# Side-chain substitutions in a minibinder against an actinomycete carrier domain-containing protein

The target was a carrier domain-containing protein from Actinomycetes.

Target sequence: MDITEVIREFVVTEYLPDTPADELEVDYDLFRNGVVNSLDLLRLISWLKDQFGIPVDELDIVPENFRTVAAIRDFVESALPAPAERTLS

Starting binder sequence: SAEYELAYYKRELPALKAELKKKQRMLAKAGGAEGERLQREVDELKTNVKSLQKLIKSAEEYIAQ

All structures and binding effects described here were computed, and none was measured in an experiment.

## 1. Y8F

The substitution Y8F, in the binder's first helix, left predicted binding about the same, and the starting design remained the baseline. Tyrosine had rested against target S38 and L39, whereas phenylalanine kept only the S38 contact. Neither the hydroxyl nor that L39 contact appeared to contribute much.

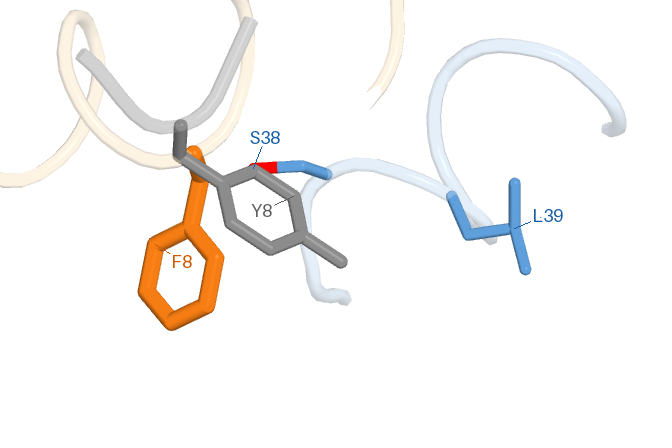
Y8F is shown with the old side chain in gray, the new one in orange, and target S38 and L39 in blue. In every panel, a dashed line is a polar contact in that particular model; the description keeps to bonds found in a majority of the models.

## 2. Y9I and L52I

Combining Y9I in the first helix with L52I in the second gave a far poorer predicted binder. Binder Y9 had contacted target S38, and binder L52 had lain against target L42. The variant could not be placed reliably on the target. Isoleucine branches close to the backbone and may have fitted these helical sites badly, but neither substitution was tested alone.

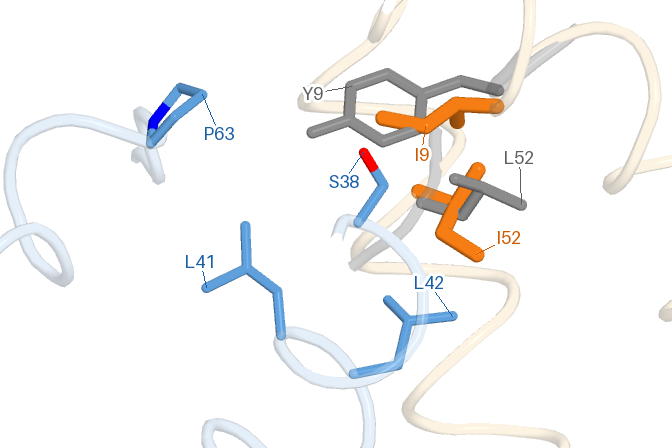
Y9I and L52I are overlaid on the earlier design's pose, with target S38, L41, L42 and P63.

## 3. Y8E

With Y8E, the design was superior by the score and became the baseline. Glutamate only grazed target S38, where tyrosine had met both S38 and L39, so the contacts did not explain the gain. Since phenylalanine had made little difference, this site may have preferred a charged, well-solvated group to an aromatic ring.

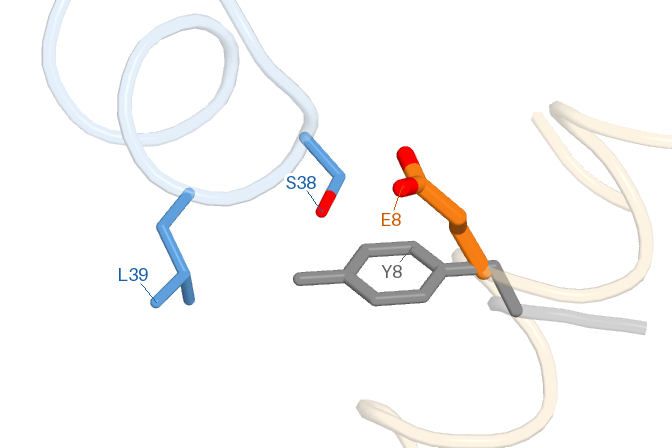
Y8E is shown beside target S38 and L39.

## 4. E5G and E44D

Together, E5G and E44D produced no appreciable predicted change and were not kept. In the first helix, binder position 5 exchanged a faint contact with target P63 for one with S38. In the second, position 44 lost its marginal contact with target S46. Both glutamates seemed peripheral in this baseline.

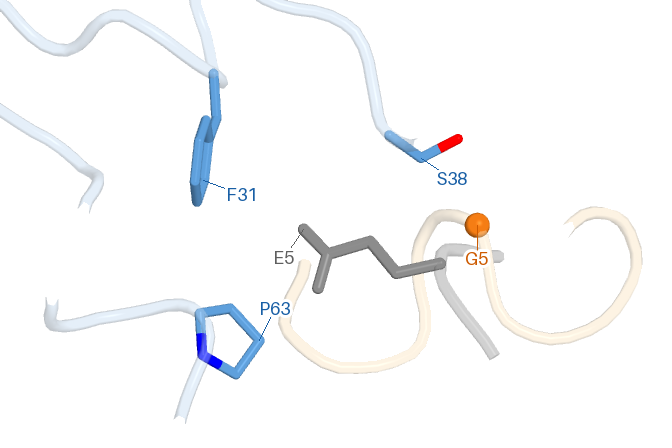
E5G is shown with target F31, S38 and P63.

## 5. K54L and S58F

The second-helix pair K54L and S58F caused a large predicted loss. Binder K54 had hydrogen-bonded to the backbone of target V56, D57 and L59 while leaning on L59 and I61, and binder S58 had sat against target V62. No dependable binding mode emerged for the variant. A leucine side chain cannot donate hydrogen bonds to backbone carbonyls, and phenylalanine may have been too bulky beside V62, so either could have been responsible.

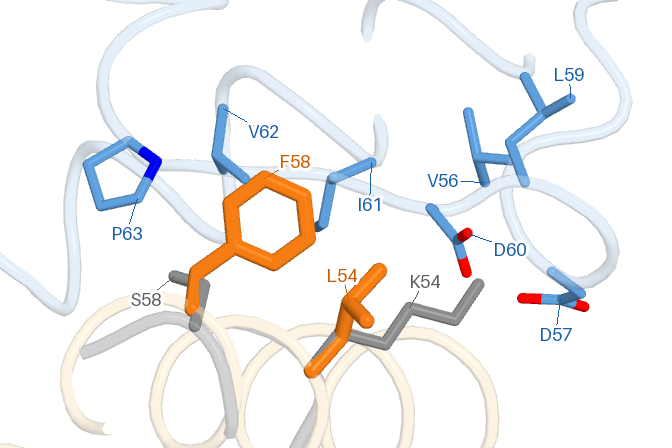
K54L and S58F are overlaid on the earlier design's pose, with target V56, D57, L59, D60, I61, V62 and P63.

## 6. E44S and K54M

The variant carrying E44S and K54M was far inferior by the score, and its position on the target was uncertain. Binder E44 had only brushed target S46, which made the loss of the backbone hydrogen bonds from binder K54 the likelier cause. Methionine approaches lysine in length but lacks its ammonium group.

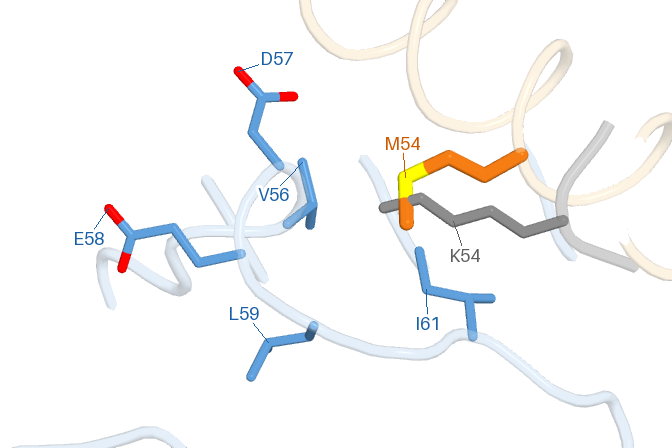
K54M is shown with target V56, D57, E58, L59 and I61.

## 7. E5F and E44D

Pairing E5F with E44D was predicted to impair binding. The glutamates had made only slight contact with target P63 and S46, respectively, and the variant gave no trustworthy arrangement to compare. Because E44D had been tolerated alongside glycine in variant 4, the bulky ring at binder position 5 was the more probable problem.

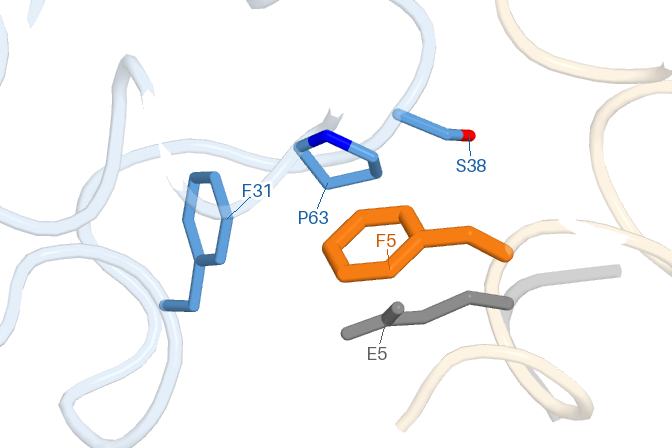
E5F is shown with target F31, S38 and P63.

## 8. T47Q

T47Q, in the second helix, yielded a poorer predicted binder. Threonine had hydrogen-bonded to target K49 and D57. Glutamine kept the K49 bond and reached target V56, but lost the bond to D57, which also lost its contact with binder K50. The shorter side chain apparently bridged the two charged target residues better.

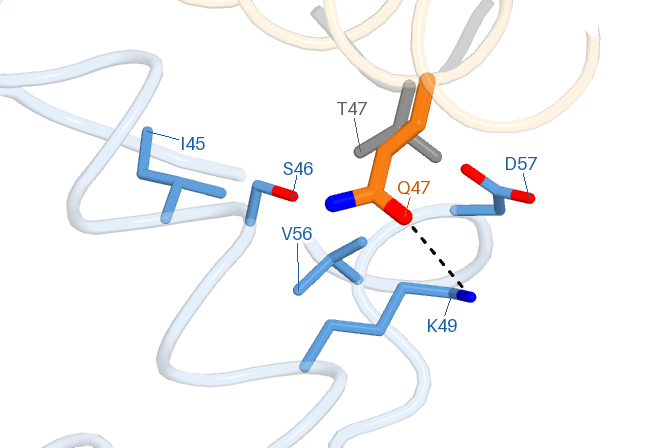
T47Q is shown with target I45, S46, K49, V56 and D57.

## 9. E12D and S58A

Introducing E12D and S58A brought a large predicted gain, and both joined Y8E in the baseline. In the first helix, aspartate preserved the contact with target L39 and added a hydrogen bond to target S38. In the second, alanine lay against target V62, as serine had. Elsewhere, binder E5 formed a salt bridge with target R67.

The shorter acid may have positioned its carboxylate better, while alanine favors helices and suits a nonpolar neighbor. Their separate contributions were not resolved.

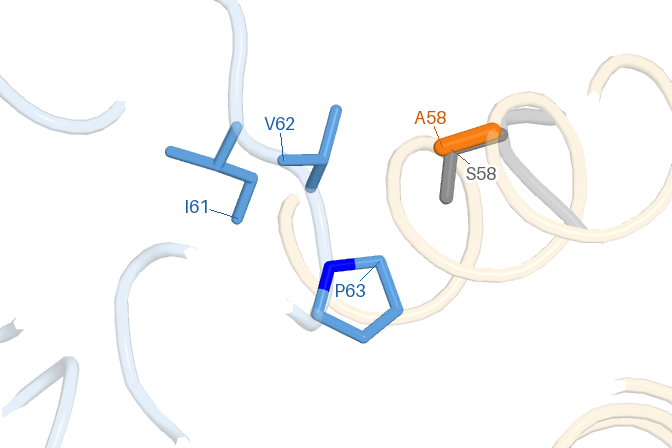
S58A is shown with target I61, V62 and P63.

## 10. L16Q and E44T

L16Q with E44T made a better predicted binder, and both were carried forward. In the first helix, glutamine settled against target L42, which leucine had scarcely reached. Threonine loosened the contact that binder E44 had made with target S46 in the preceding baseline, and binder S51 eased away from target I45. Glutamine may have covered L42 while keeping its amide solvated, although the gain could be assigned only to the pair.

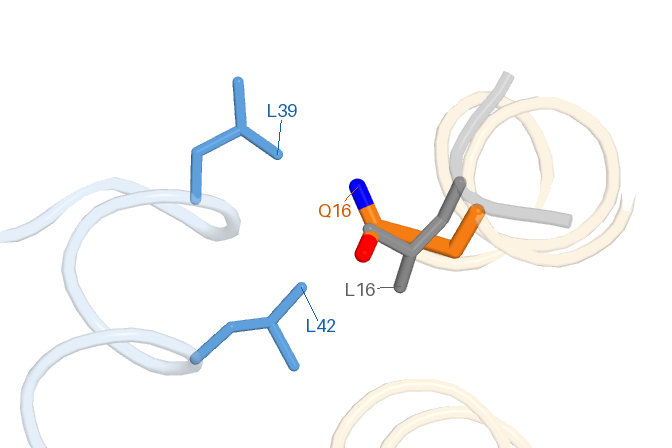
L16Q is shown beside target L39 and L42.

## 11. D12L and Q16M

The substitutions D12L and Q16M were predicted to impair binding severely. The new side chains still met target L39 and L42, respectively, but the hydrogen bond to target S38 disappeared. So did the salt bridge from binder E5 to target R67 and the contacts of binder E8 and Y9 with target S38 and P63, respectively. Binder K54 gained a contact with target L59. The pattern suggested that polar groups helped position the first helix, even beside target leucines.

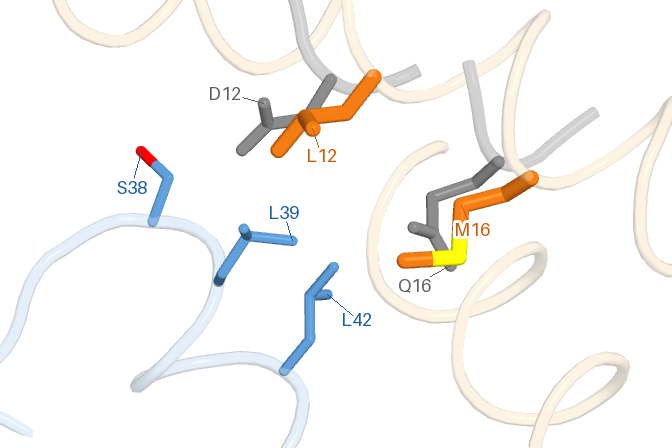
D12L and Q16M are shown with target S38, L39 and L42.

## 12. T44L and L55Y

With T44L and L55Y, the design was far inferior by the score, and no convincing bound arrangement was found. Binder T44 had only skimmed target S46, whereas binder L55 had nestled among target L41, I61, V62 and P63. A larger, hydroxyl-bearing ring plausibly did not fit this hydrophobic patch, though an effect of T44L could not be excluded.

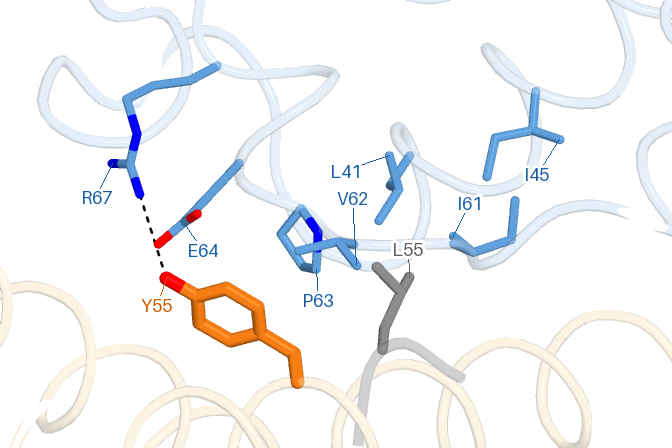
L55Y is shown with target L41, I45, I61, V62, P63, E64 and R67.

## 13. S51I

S51I, in the second helix, led to a predicted loss. Serine had lightly touched target L42, I45, V56 and I61, and isoleucine made firmer contact with L42, I45 and I61. However, binder K54 lost its backbone hydrogen bond to target V56 while gaining contact with D57, and binder Y9 parted from target L41. The added bulk seemed to disturb neighboring interactions worth more than the new packing.

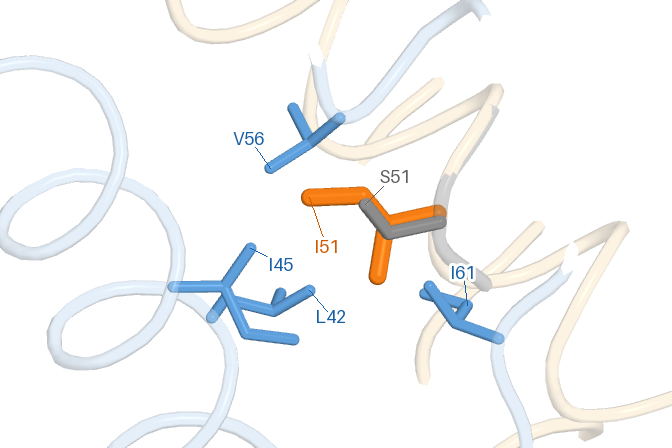
S51I is shown with target L42, I45, V56 and I61.

## 14. Q16F and K54M

Q16F combined with K54M gave a much poorer predicted binder. Phenylalanine contacted target L39 as well as L42. Methionine stayed against target I61 but made none of lysine's backbone hydrogen bonds. Binder T47 also lost its bond and packing with target D57, and binder D12 its contact with target L39. The result again pointed to lysine's ammonium group, but the phenylalanine could also have been costly.

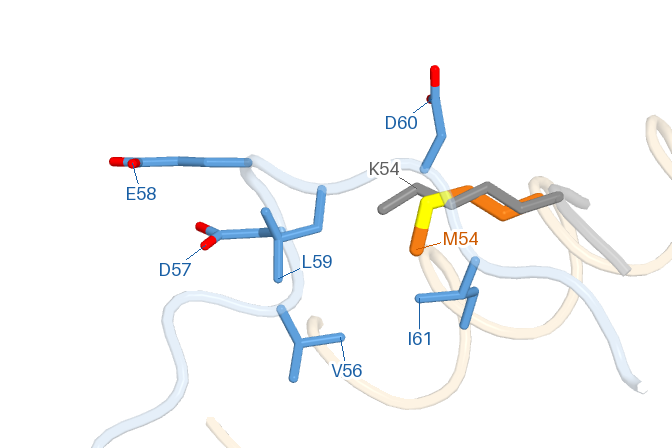
K54M is shown with target V56, D57, E58, L59, D60 and I61.

## 15. E8N and Q16F

The first-helix pair E8N and Q16F produced a large predicted loss. Binder E8 rested against target S38 in this baseline, and asparagine hardly reached it. Phenylalanine again spanned target L39 and L42, and binder N48 gained a hydrogen bond to target S46. These contacts did not account for so large a loss. Q16F was suspect because it recurred from variant 14, but removing the charge at position 8 may also have mattered.

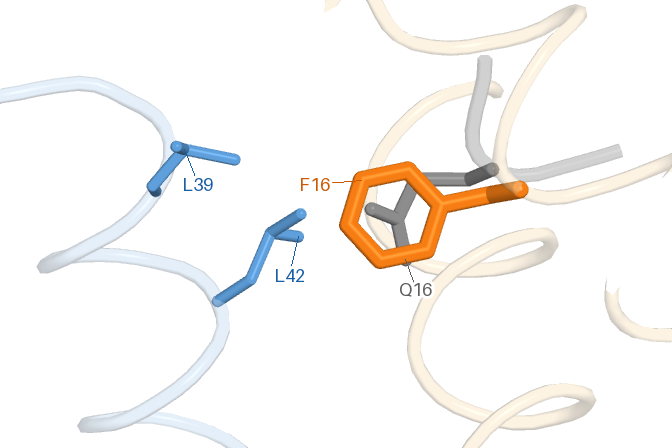
Q16F is shown beside target L39 and L42.

## 16. E5M and A58V

The design bearing E5M and A58V was inferior by the score. Methionine traded the salt bridge with target R67 for nonpolar contacts with target F31 and P63. Valine, like alanine, met target V62, while binder Y9 lost contact with target L41 and P63. Either the missing charge pair or crowding by the new side chains could have explained the loss.

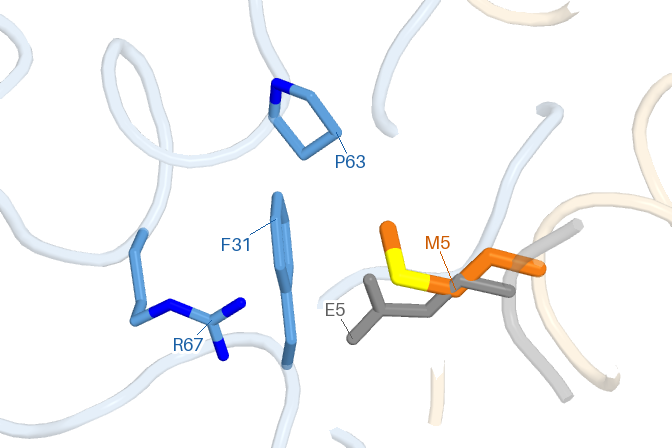
E5M is shown with target F31, P63 and R67.

## 17. Y9T and K50T

Y9T and K50T together were predicted to impair binding greatly. Binder Y9 had stretched across target S38, L41 and P63, whereas threonine only grazed S38. At binder position 50, lysine's contact with target D57 dwindled to a light touch. Both threonines were probably too short to do the same work, and K50T also removed a positive charge beside an acid.

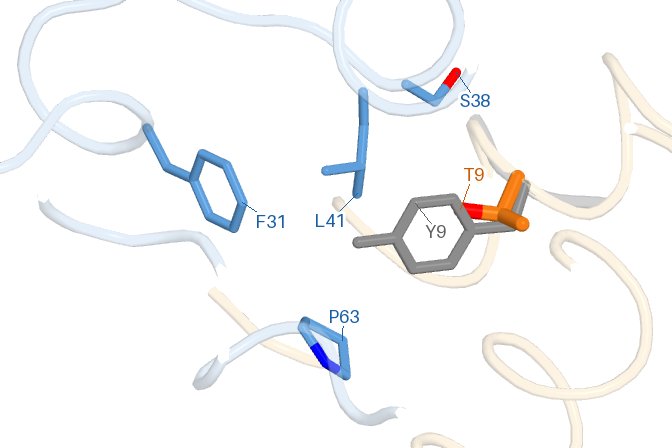
Y9T is shown with target F31, S38, L41 and P63.

## 18. L55M

L55M was about level with the baseline by the score and was not adopted. Methionine reproduced leucine's contacts with target L41, I61, V62 and P63, suggesting that this patch accepted a flexible nonpolar side chain of similar size.

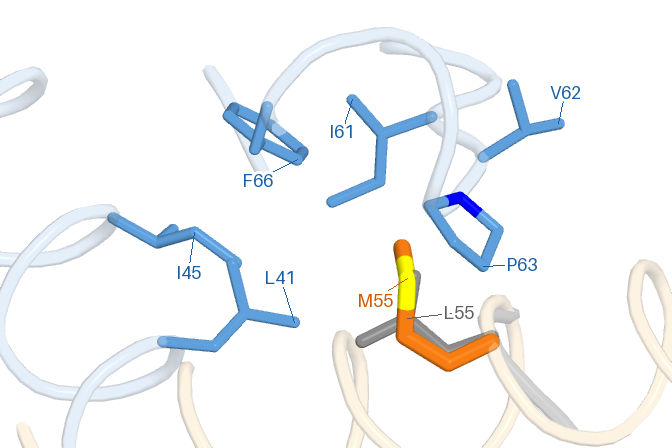
L55M is shown with target L41, I45, I61, V62, P63 and F66.

## 19. R11S

R11S, in the first helix, left predicted binding essentially unchanged, so the baseline stood. Arginine had made only glancing contact with target S38, and serine made no consistent contact with the target, as might be expected of a position at the margin of the interface.

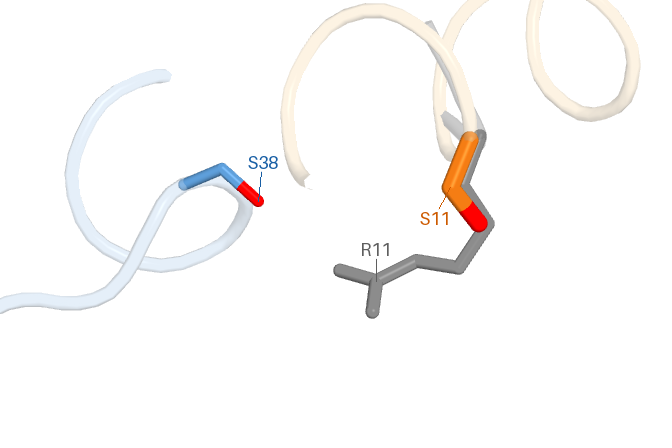
R11S is shown beside target S38.

## The final design and what the predictions favored

The best design overall was variant 10, which carried Y8E, E12D, L16Q, E44T and S58A. It was a far better predicted binder than the start, and its interface was modeled with confidence.

Final binder sequence: SAEYELAEYKRDLPAQKAELKKKQRMLAKAGGAEGERLQREVDTLKTNVKSLQKLIKAAEEYIAQ

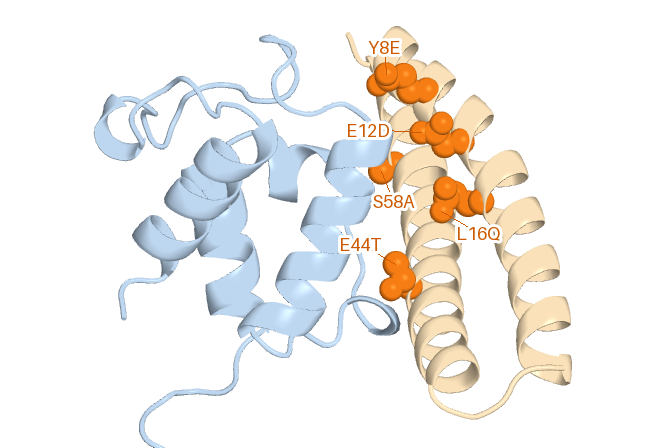
The final complex is shown with the target in pale blue, the binder in pale orange, and side chains that differ from the start as orange spheres.

On the binder's second helix, the predictions favored lysine at position 54, bonding to the backbone of target V56, D57 and L59, and leucine or methionine at 55, against target L41, I61, V62 and P63. Around these, binder T47 bridged target K49 and D57, binder K50 lay against D57, and binder N48 and L52 covered target L42. Small side chains suited binder positions 51 and 58.

On the first helix, the favored combination was largely polar: E5 paired with target R67, E8 and D12 beside target S38, and Q16 against target L42. Binder Y9 supplied a broad aromatic contact across target S38, L41 and P63.

The predictions argued against glutamine at binder position 47 and isoleucine at 51. On the less direct evidence of paired substitutions, they also disfavored replacing K54, shortening Y9, putting aromatic rings at 55 or 58, and placing large nonpolar residues at 5, 12 or 16. Overall, they favored a snug hydrophobic center with well-placed polar groups around it over added bulk that displaced hydrogen bonds or a salt bridge.